Client: The target is prephenate dehydrogenase from Atribacterota, possibly just one domain of it.

Target sequence: MFGEPGFFLTAQEHDRICALVSHLPHVIANVYASQVYEKDYSFSQLAGSSFRDFTRIAGSSPEVWLDIFLTNQAQILSFIDELEEGIRIMKEIIKSGDVDGLKAFLTKVKKLKERIDGYDSL

My starting 64-residue minibinder: SARRRFRRNIMRQFIGFLFFYGKRLSLEELYRFFDRVVEREGADAETRRFLRRKFDLYVRYFRQ

The two are predicted to dock like this:
Amino acid sequence: MFGEPGFFLTAQEHDRICALVSHLPHVIANVYASQVYEKDYSFSQLAGSSFRDFTRIAGSSPEVWLDIFLTNQAQILSFIDELEEGIRIMKEIIKSGDVDGLKAFLTKVKKLKERIDGYDSL
Amino acid sequence: SARRRFRRNIMRQFIGFLFFYGKRLSLEELYRFFDRVVEREGADAETRRFLRRKFDLYVRYFRQ
């Protein structure tokens, strides 16, 4: 696929990266938007930044996304499985009311986000 | 089917390429990539027309 000098990612490595950073977010966005749109649409008038952030990419170019989901199916399904397990764990933490567990998880995510954003607090 | 897998493999290559290069290369360069892939893979005329329609669609999406 990328036989140019300086590009030594295999097609599989490339597909895996795209699945994680692009395809999975679109799966999440479309599933979330689908559920919200099936509820009372008057909620959208009360929506804050979280709703707008998640729905921004939902519903875009269905013909393109159909092909993306089908051409990178295996990698996308693998990450969906991982997401489902993460959601299941989060559901159990919330259900149990585990304050320390919730705090630990949210703090870890905040630190990871700070690292990804490239804003070094040093 | 073999035909479906053949087409999907090429579509995968188009999507992967355009994700990185859709906004970074000229249209001329993008369509040279299209020509190289279709020729390398040996698509017949019907498949080439199908793939051209797909590539046009992906180019519009990834360059917006």

Where does it sit?

Consultant: On a mostly helical site. Binder helix 1 lies against target H14, D15, C18 and S22 and reaches D67 through T71, while helix 3 covers target S61 through D67. All structures and binding outcomes here are computed predictions, not measurements.

Client: Might the R12I variant be expected to bind more poorly?

Consultant: Yes, far poorer binding is expected. Binder R12, in helix 1, forms a salt bridge with target D15 and rests against T71. Isoleucine has no charge to offer D15, which may be why no reliable pose emerges.

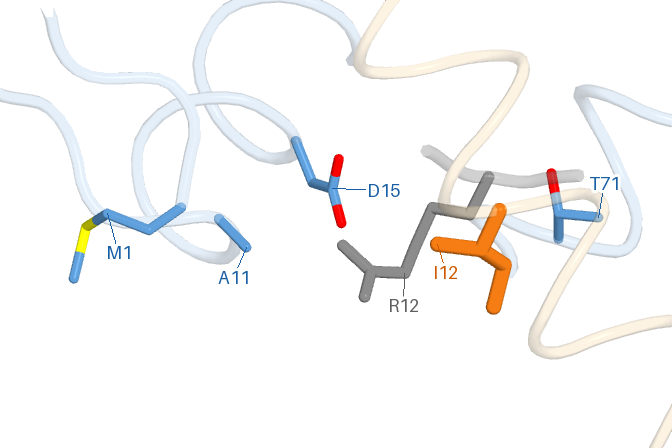
R12I near target D15 and T71, with the old side chain gray, the new one orange and target residues blue. Here and below, any dashes link polar atoms that lie close in one sampled model; only those that persist from model to model count as bonds in the text.

Client: Rate M11R+K54N+Y61W: helps, hurts, or neutral?

Consultant: It hurts predicted binding badly, and the placement becomes uncertain. In the baseline, binder M11 leans on target D67, K54 pairs with E63 and D67, and Y61 nestles against S61, V64 and W65. Removing lysine's charge beside those acids could be costly, but the three effects can't be separated.

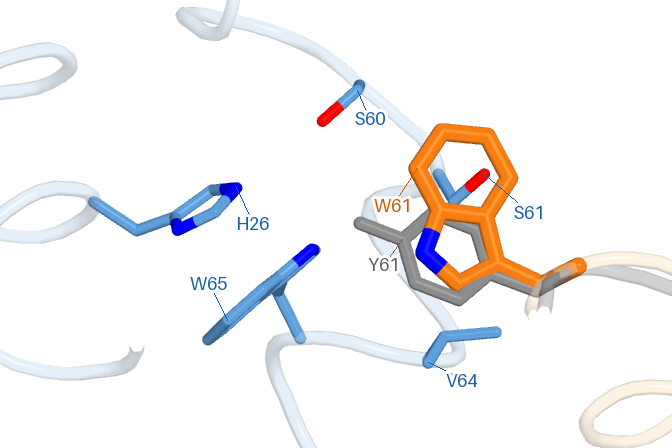
Y61W, laid onto the earlier pose, near target S61, V64 and W65.

Client: Should I expect R12K to boost binding?

Consultant: No, expect about the same. Lysine keeps the salt bridge to target D15 and adds hydrogen bonds to N72 and the T71 backbone, without a clear gain. Positive charge seems to be what counts here. The baseline keeps R12.

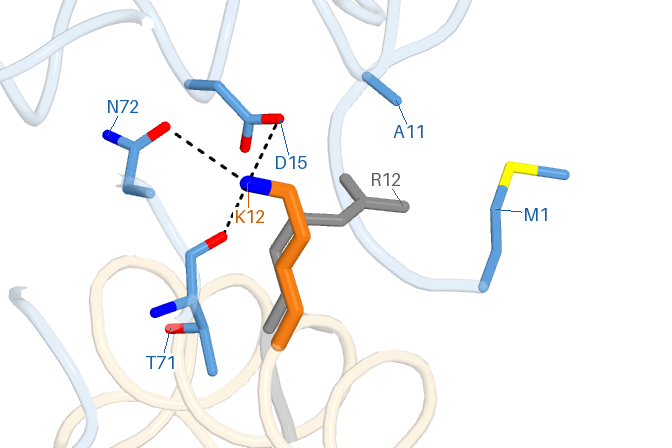
R12K near target D15, T71 and N72.

Client: Might F19Y+F20D+Y61H be expected to weaken binding?

Consultant: No; it should bind better, and it becomes the baseline. Binder Y19 keeps phenylalanine's contact with target C18 and S22 and adds hydrogen bonds to S22 and H23. D20 hydrogen-bonds to target H14, which F20 only grazes. H61 keeps tyrosine's packing but moves its hydrogen bond from target W65 to S61. Elsewhere, binder R53 gains a salt bridge to E63, and G16 loses its backbone bond to H14. No single mutation can take the credit.

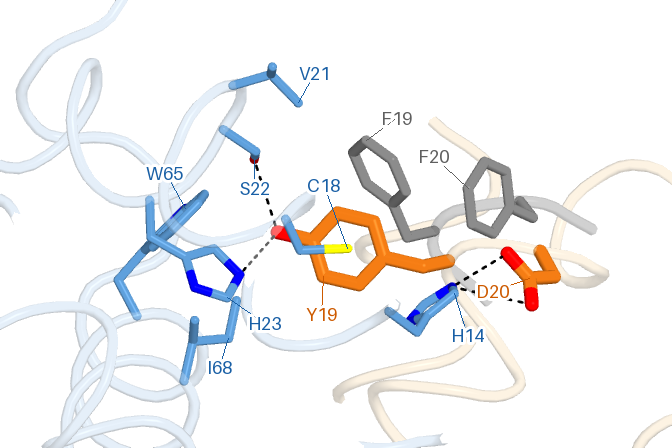
F19Y and F20D near target H14, C18, S22 and H23.

Client: Does M11F+L57R+Y58F help, hurt, or make no difference?

Consultant: It hurts severely in the prediction, leaving no dependable pose. Besides replacing binder M11 beside target D67, it puts a charge where L57 touches E63 and the nonpolar V64, and removes the Y58 hydroxyl that bonds to D67. Any of these might be responsible.

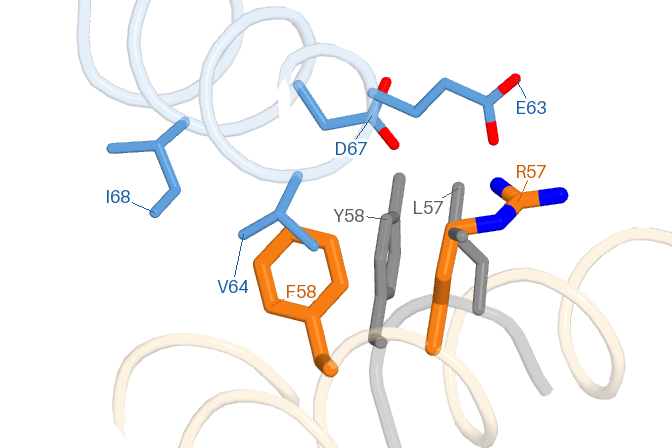
Y58F and L57R near target E63, V64 and D67.

Client: Should I expect a boost from A2E+Y19F+F33W?

Consultant: No, expect little change, so the baseline stands. Binder positions 2 and 33 have no consistent target contact before or after. F19 loses the hydrogen bonds but still covers target C18 and S22, suggesting that the ring matters more than the hydroxyl.

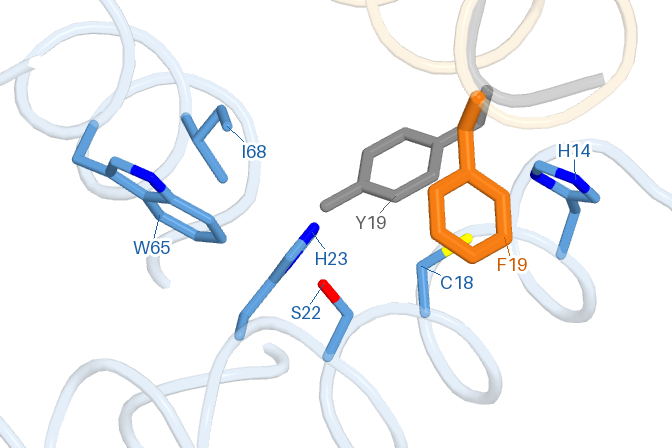
Y19F near target C18, S22 and H23.

Client: Might R12W+I15W+Y58V bind more poorly?

Consultant: Yes, much poorer binding is expected, with no trustworthy pose. It removes the binder's charge facing target D15, enlarges I15 beside target D67 and I68, and drops the Y58 ring from V64 and D67. Given R12I, the lost charge could be enough by itself.

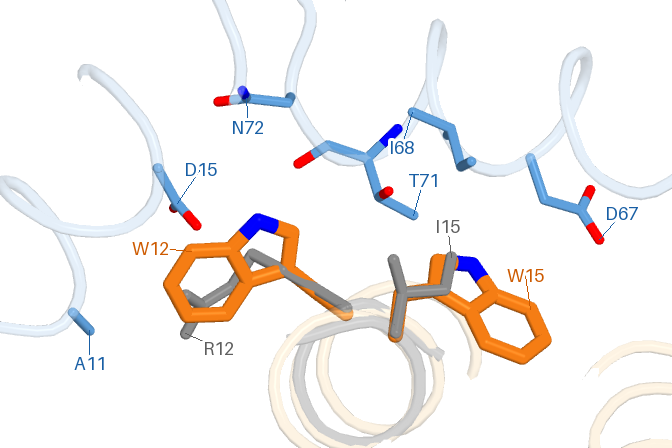
R12W and I15W, laid onto the earlier pose, near target D15, I68 and T71.

Client: How would you rate M11T+Y19F+L57T?

Consultant: It hurts predicted binding greatly. Binder T11 leaves target D67 and merely brushes T71, while T57 hardly reaches E63 and V64. F19 again keeps its contact with C18 and S22. Since that swap is tolerated earlier, the short threonines are the likelier cause.

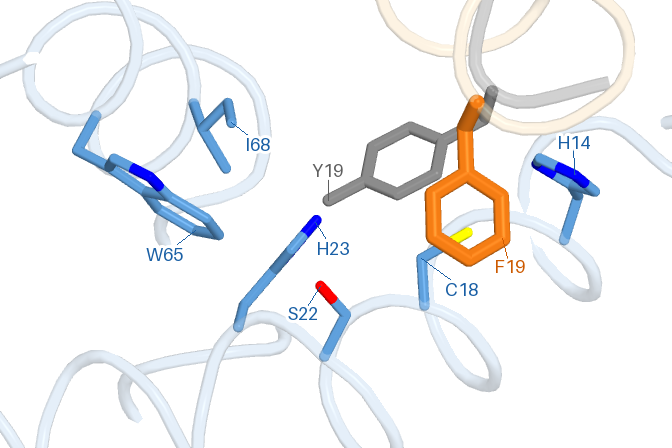
Y19F near target C18, S22 and H23.

Client: Should I expect H61R to improve binding?

Consultant: No, expect a steep decline. Binder H61, in helix 3, fits against target S61, V64 and W65 and hydrogen-bonds to S61. With arginine there is no convincing pose, perhaps because a long, charged chain suits this partly nonpolar spot less than a ring does.

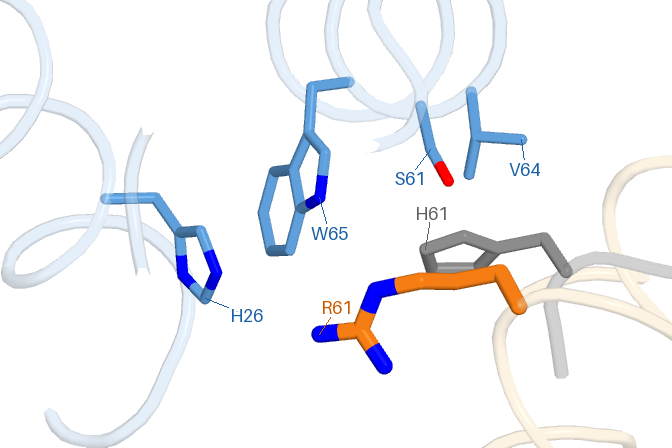
H61R near target S61, V64 and W65.

Client: Might Y19N+R53H+K54D be expected to bind worse?

Consultant: Yes, far worse is expected, and the pose is unresolved. The binder loses its ring over target C18 and S22, and the positive charges that pair with E63 and D67. D54 could even repel those acids, though its effect isn't isolated.

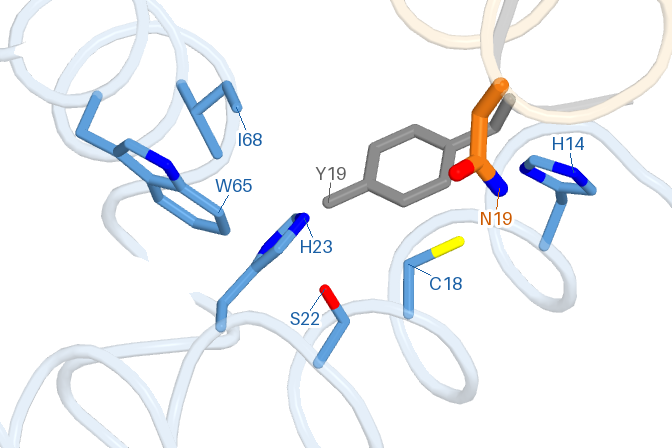
Y19N, laid onto the earlier pose, near target C18, S22 and H23.

Client: Rate R12W+D20E+Y58F for me.

Consultant: It hurts heavily in the model, with no settled placement. The binder gives up its charge at target D15 and its hydroxyl at D67, and lengthens the acid facing H14. The missing R12 charge is again a suspect, so this says little about the other two.

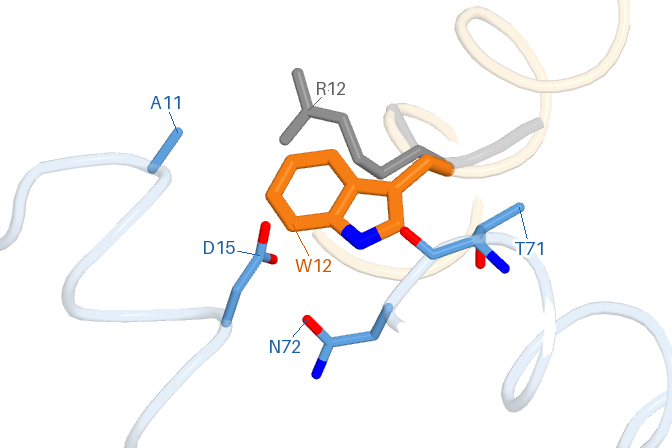
R12W, laid onto the earlier pose, near target D15 and T71.

Client: Should I expect G16S+D20F+H61Y to boost binding?

Consultant: No, expect a decline. Binder G16 only skims target H14, and S16 gains a hydrogen bond to D15. But F20 trades the bond to H14 for contact with target F2, and Y61 bonds to W65 instead of S61. These reversions hint that D20, H61 or both are useful, though S16 clouds the comparison.

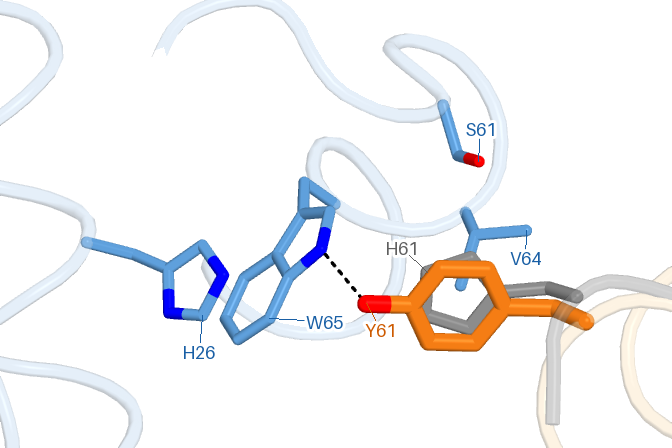
H61Y near target S61, V64 and W65.

Client: Might Y58T alone weaken binding?

Consultant: Yes, much weaker binding is expected. Binder Y58 lies across target V64 and D67 and hydrogen-bonds to D67, whereas threonine scarcely reaches V64. A new contact between binder I15 and target T71 doesn't compensate. A hydroxyl on so short a side chain apparently can't replace the ring and its reach.

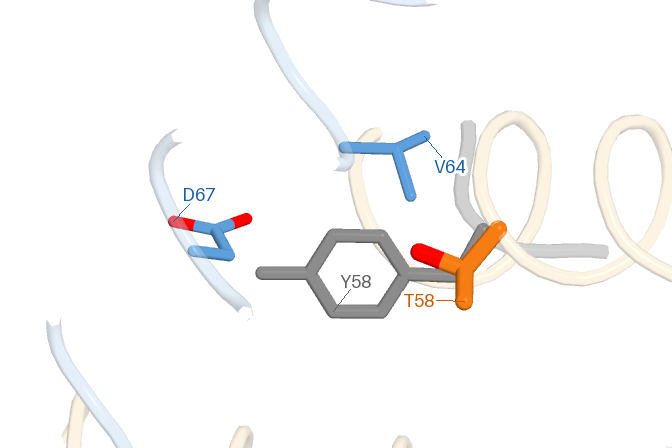
Y58T near target V64 and D67.

Client: Is Y19E+Y58W+F62W helpful, harmful, or neutral?

Consultant: Harmful, by prediction. Binder W58 preserves tyrosine's contacts, including the bond to target D67, and W62 settles on V64 and I68, where F62 only skims I68. E19 keeps C18 and a bond to H23 but lets go of S22. Despite added contacts from binder M11, R12 and D20, the R53 salt bridge and H61's packing on target S61 disappear. Those losses or the missing ring at 19 may explain the decline.

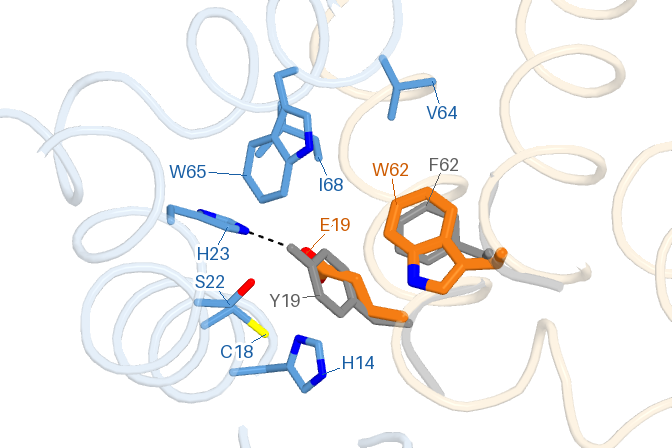
Y19E and F62W near target C18, S22, H23, V64 and I68.

Client: Should I expect a gain from R8Y+R53M+L57G?

Consultant: No, expect weaker binding. Binder Y8 adds target T71 to arginine's contact with L70, but M53 loses the salt bridge to E63, and G57 retains only a faint touch on V64. The helix 3 losses plausibly outweigh the extra contact.

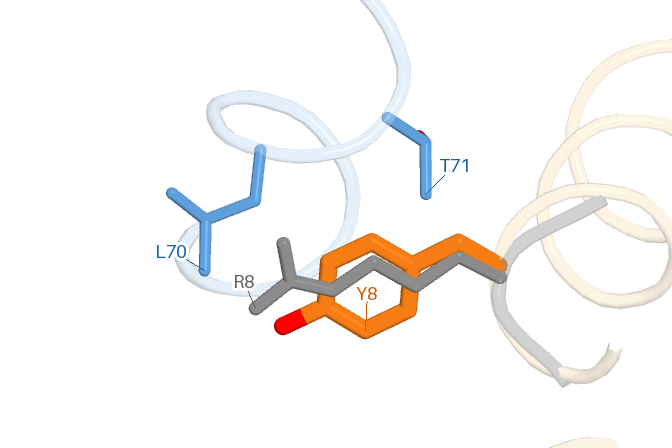
R8Y near target L70 and T71.

Client: Might I15W on its own be expected to bind more poorly?

Consultant: No; it should bind better, and it becomes the baseline. Binder I15 touches target D67 and I68. Tryptophan leaves D67 but spans D15, C18, H23, I68 and N72 and hydrogen-bonds to T71, so its broad ring seems to fill room that isoleucine leaves empty. Binder R8 gains contact with T71 and H61 a bond to W65, while Y19 loses its hydrogen bonds. The decline with R12W+I15W+Y58V therefore probably stems from the accompanying mutations.

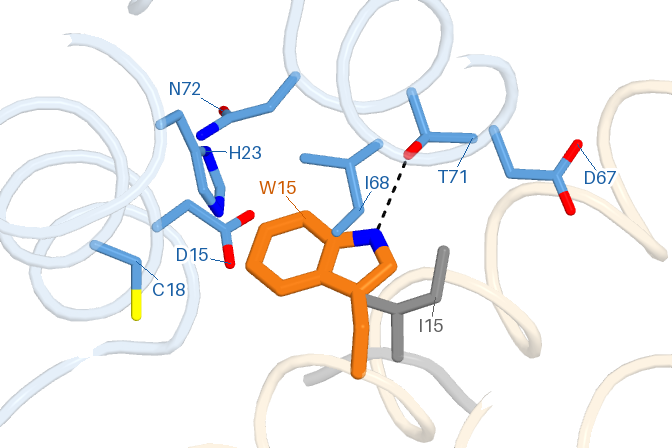
I15W near target D15, C18, H23, I68, T71 and N72.

Client: Rate R12H+Y21L+Y58T: helps, hurts, or neutral?

Consultant: It hurts predicted binding sharply, and no credible pose remains. Mostly uncharged histidine replaces the binder's partner for target D15, and binder Y21, which bonds to the backbone of target M1, gives way to leucine. Y58T is already damaging alone, so the others' shares are unclear.

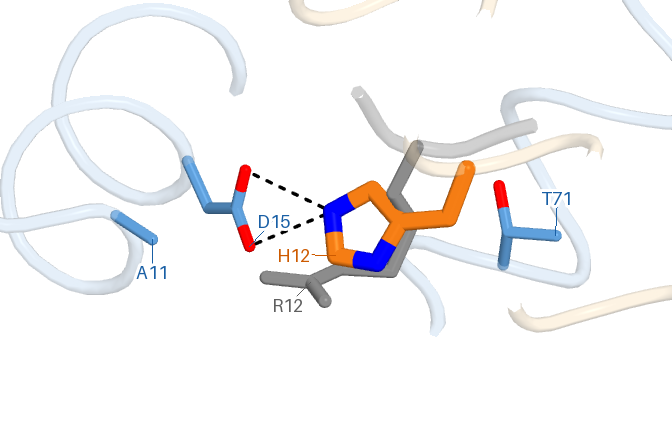
R12H near target A11, D15 and T71.

Client: Which design comes out best overall?

Consultant: The one carrying I15W+F19Y+F20D+Y61H. It is predicted to bind far better than the start, with a confidently modelled interface.

Its sequence: SARRRFRRNIMRQFWGFLYDYGKRLSLEELYRFFDRVVEREGADAETRRFLRRKFDLYVRHFRQ

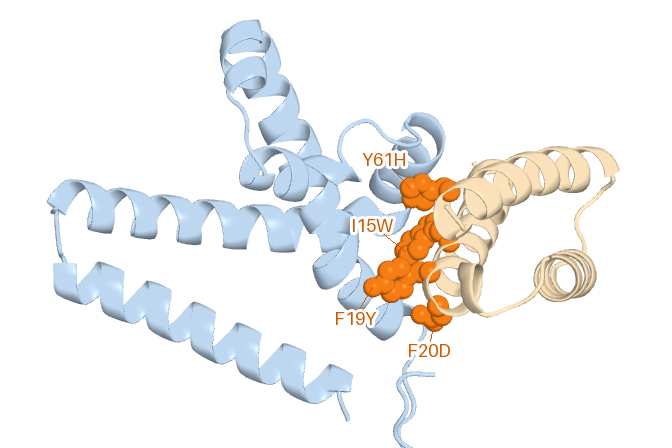
The final complex, with the target pale blue, the binder pale orange and side chains that differ from the start as orange spheres.

Client: So what does this target want from a binder?

Consultant: In binder helix 1, the predictions favor arginine or lysine at 12 for target D15, and tryptophan at 15, reaching from C18 to T71. In helix 3, they favor tyrosine at 58 over V64 and D67, and a ring such as histidine at 61 against S61, V64 and W65.

With less certainty, since these positions change only in combinations, they favor tyrosine or phenylalanine at 19 over target C18 and S22, aspartate at 20 for H14, positive charges at 53 and 54 facing E63 and D67, and methionine at 11 and leucine at 57 for packing.

They argue against removing the charge at 12, shrinking 58 or putting arginine at 61, and more tentatively against short side chains at 11 and 57 or an acid at 54. Extra hydrogen bonds alone, as with R12K, need not improve predicted binding.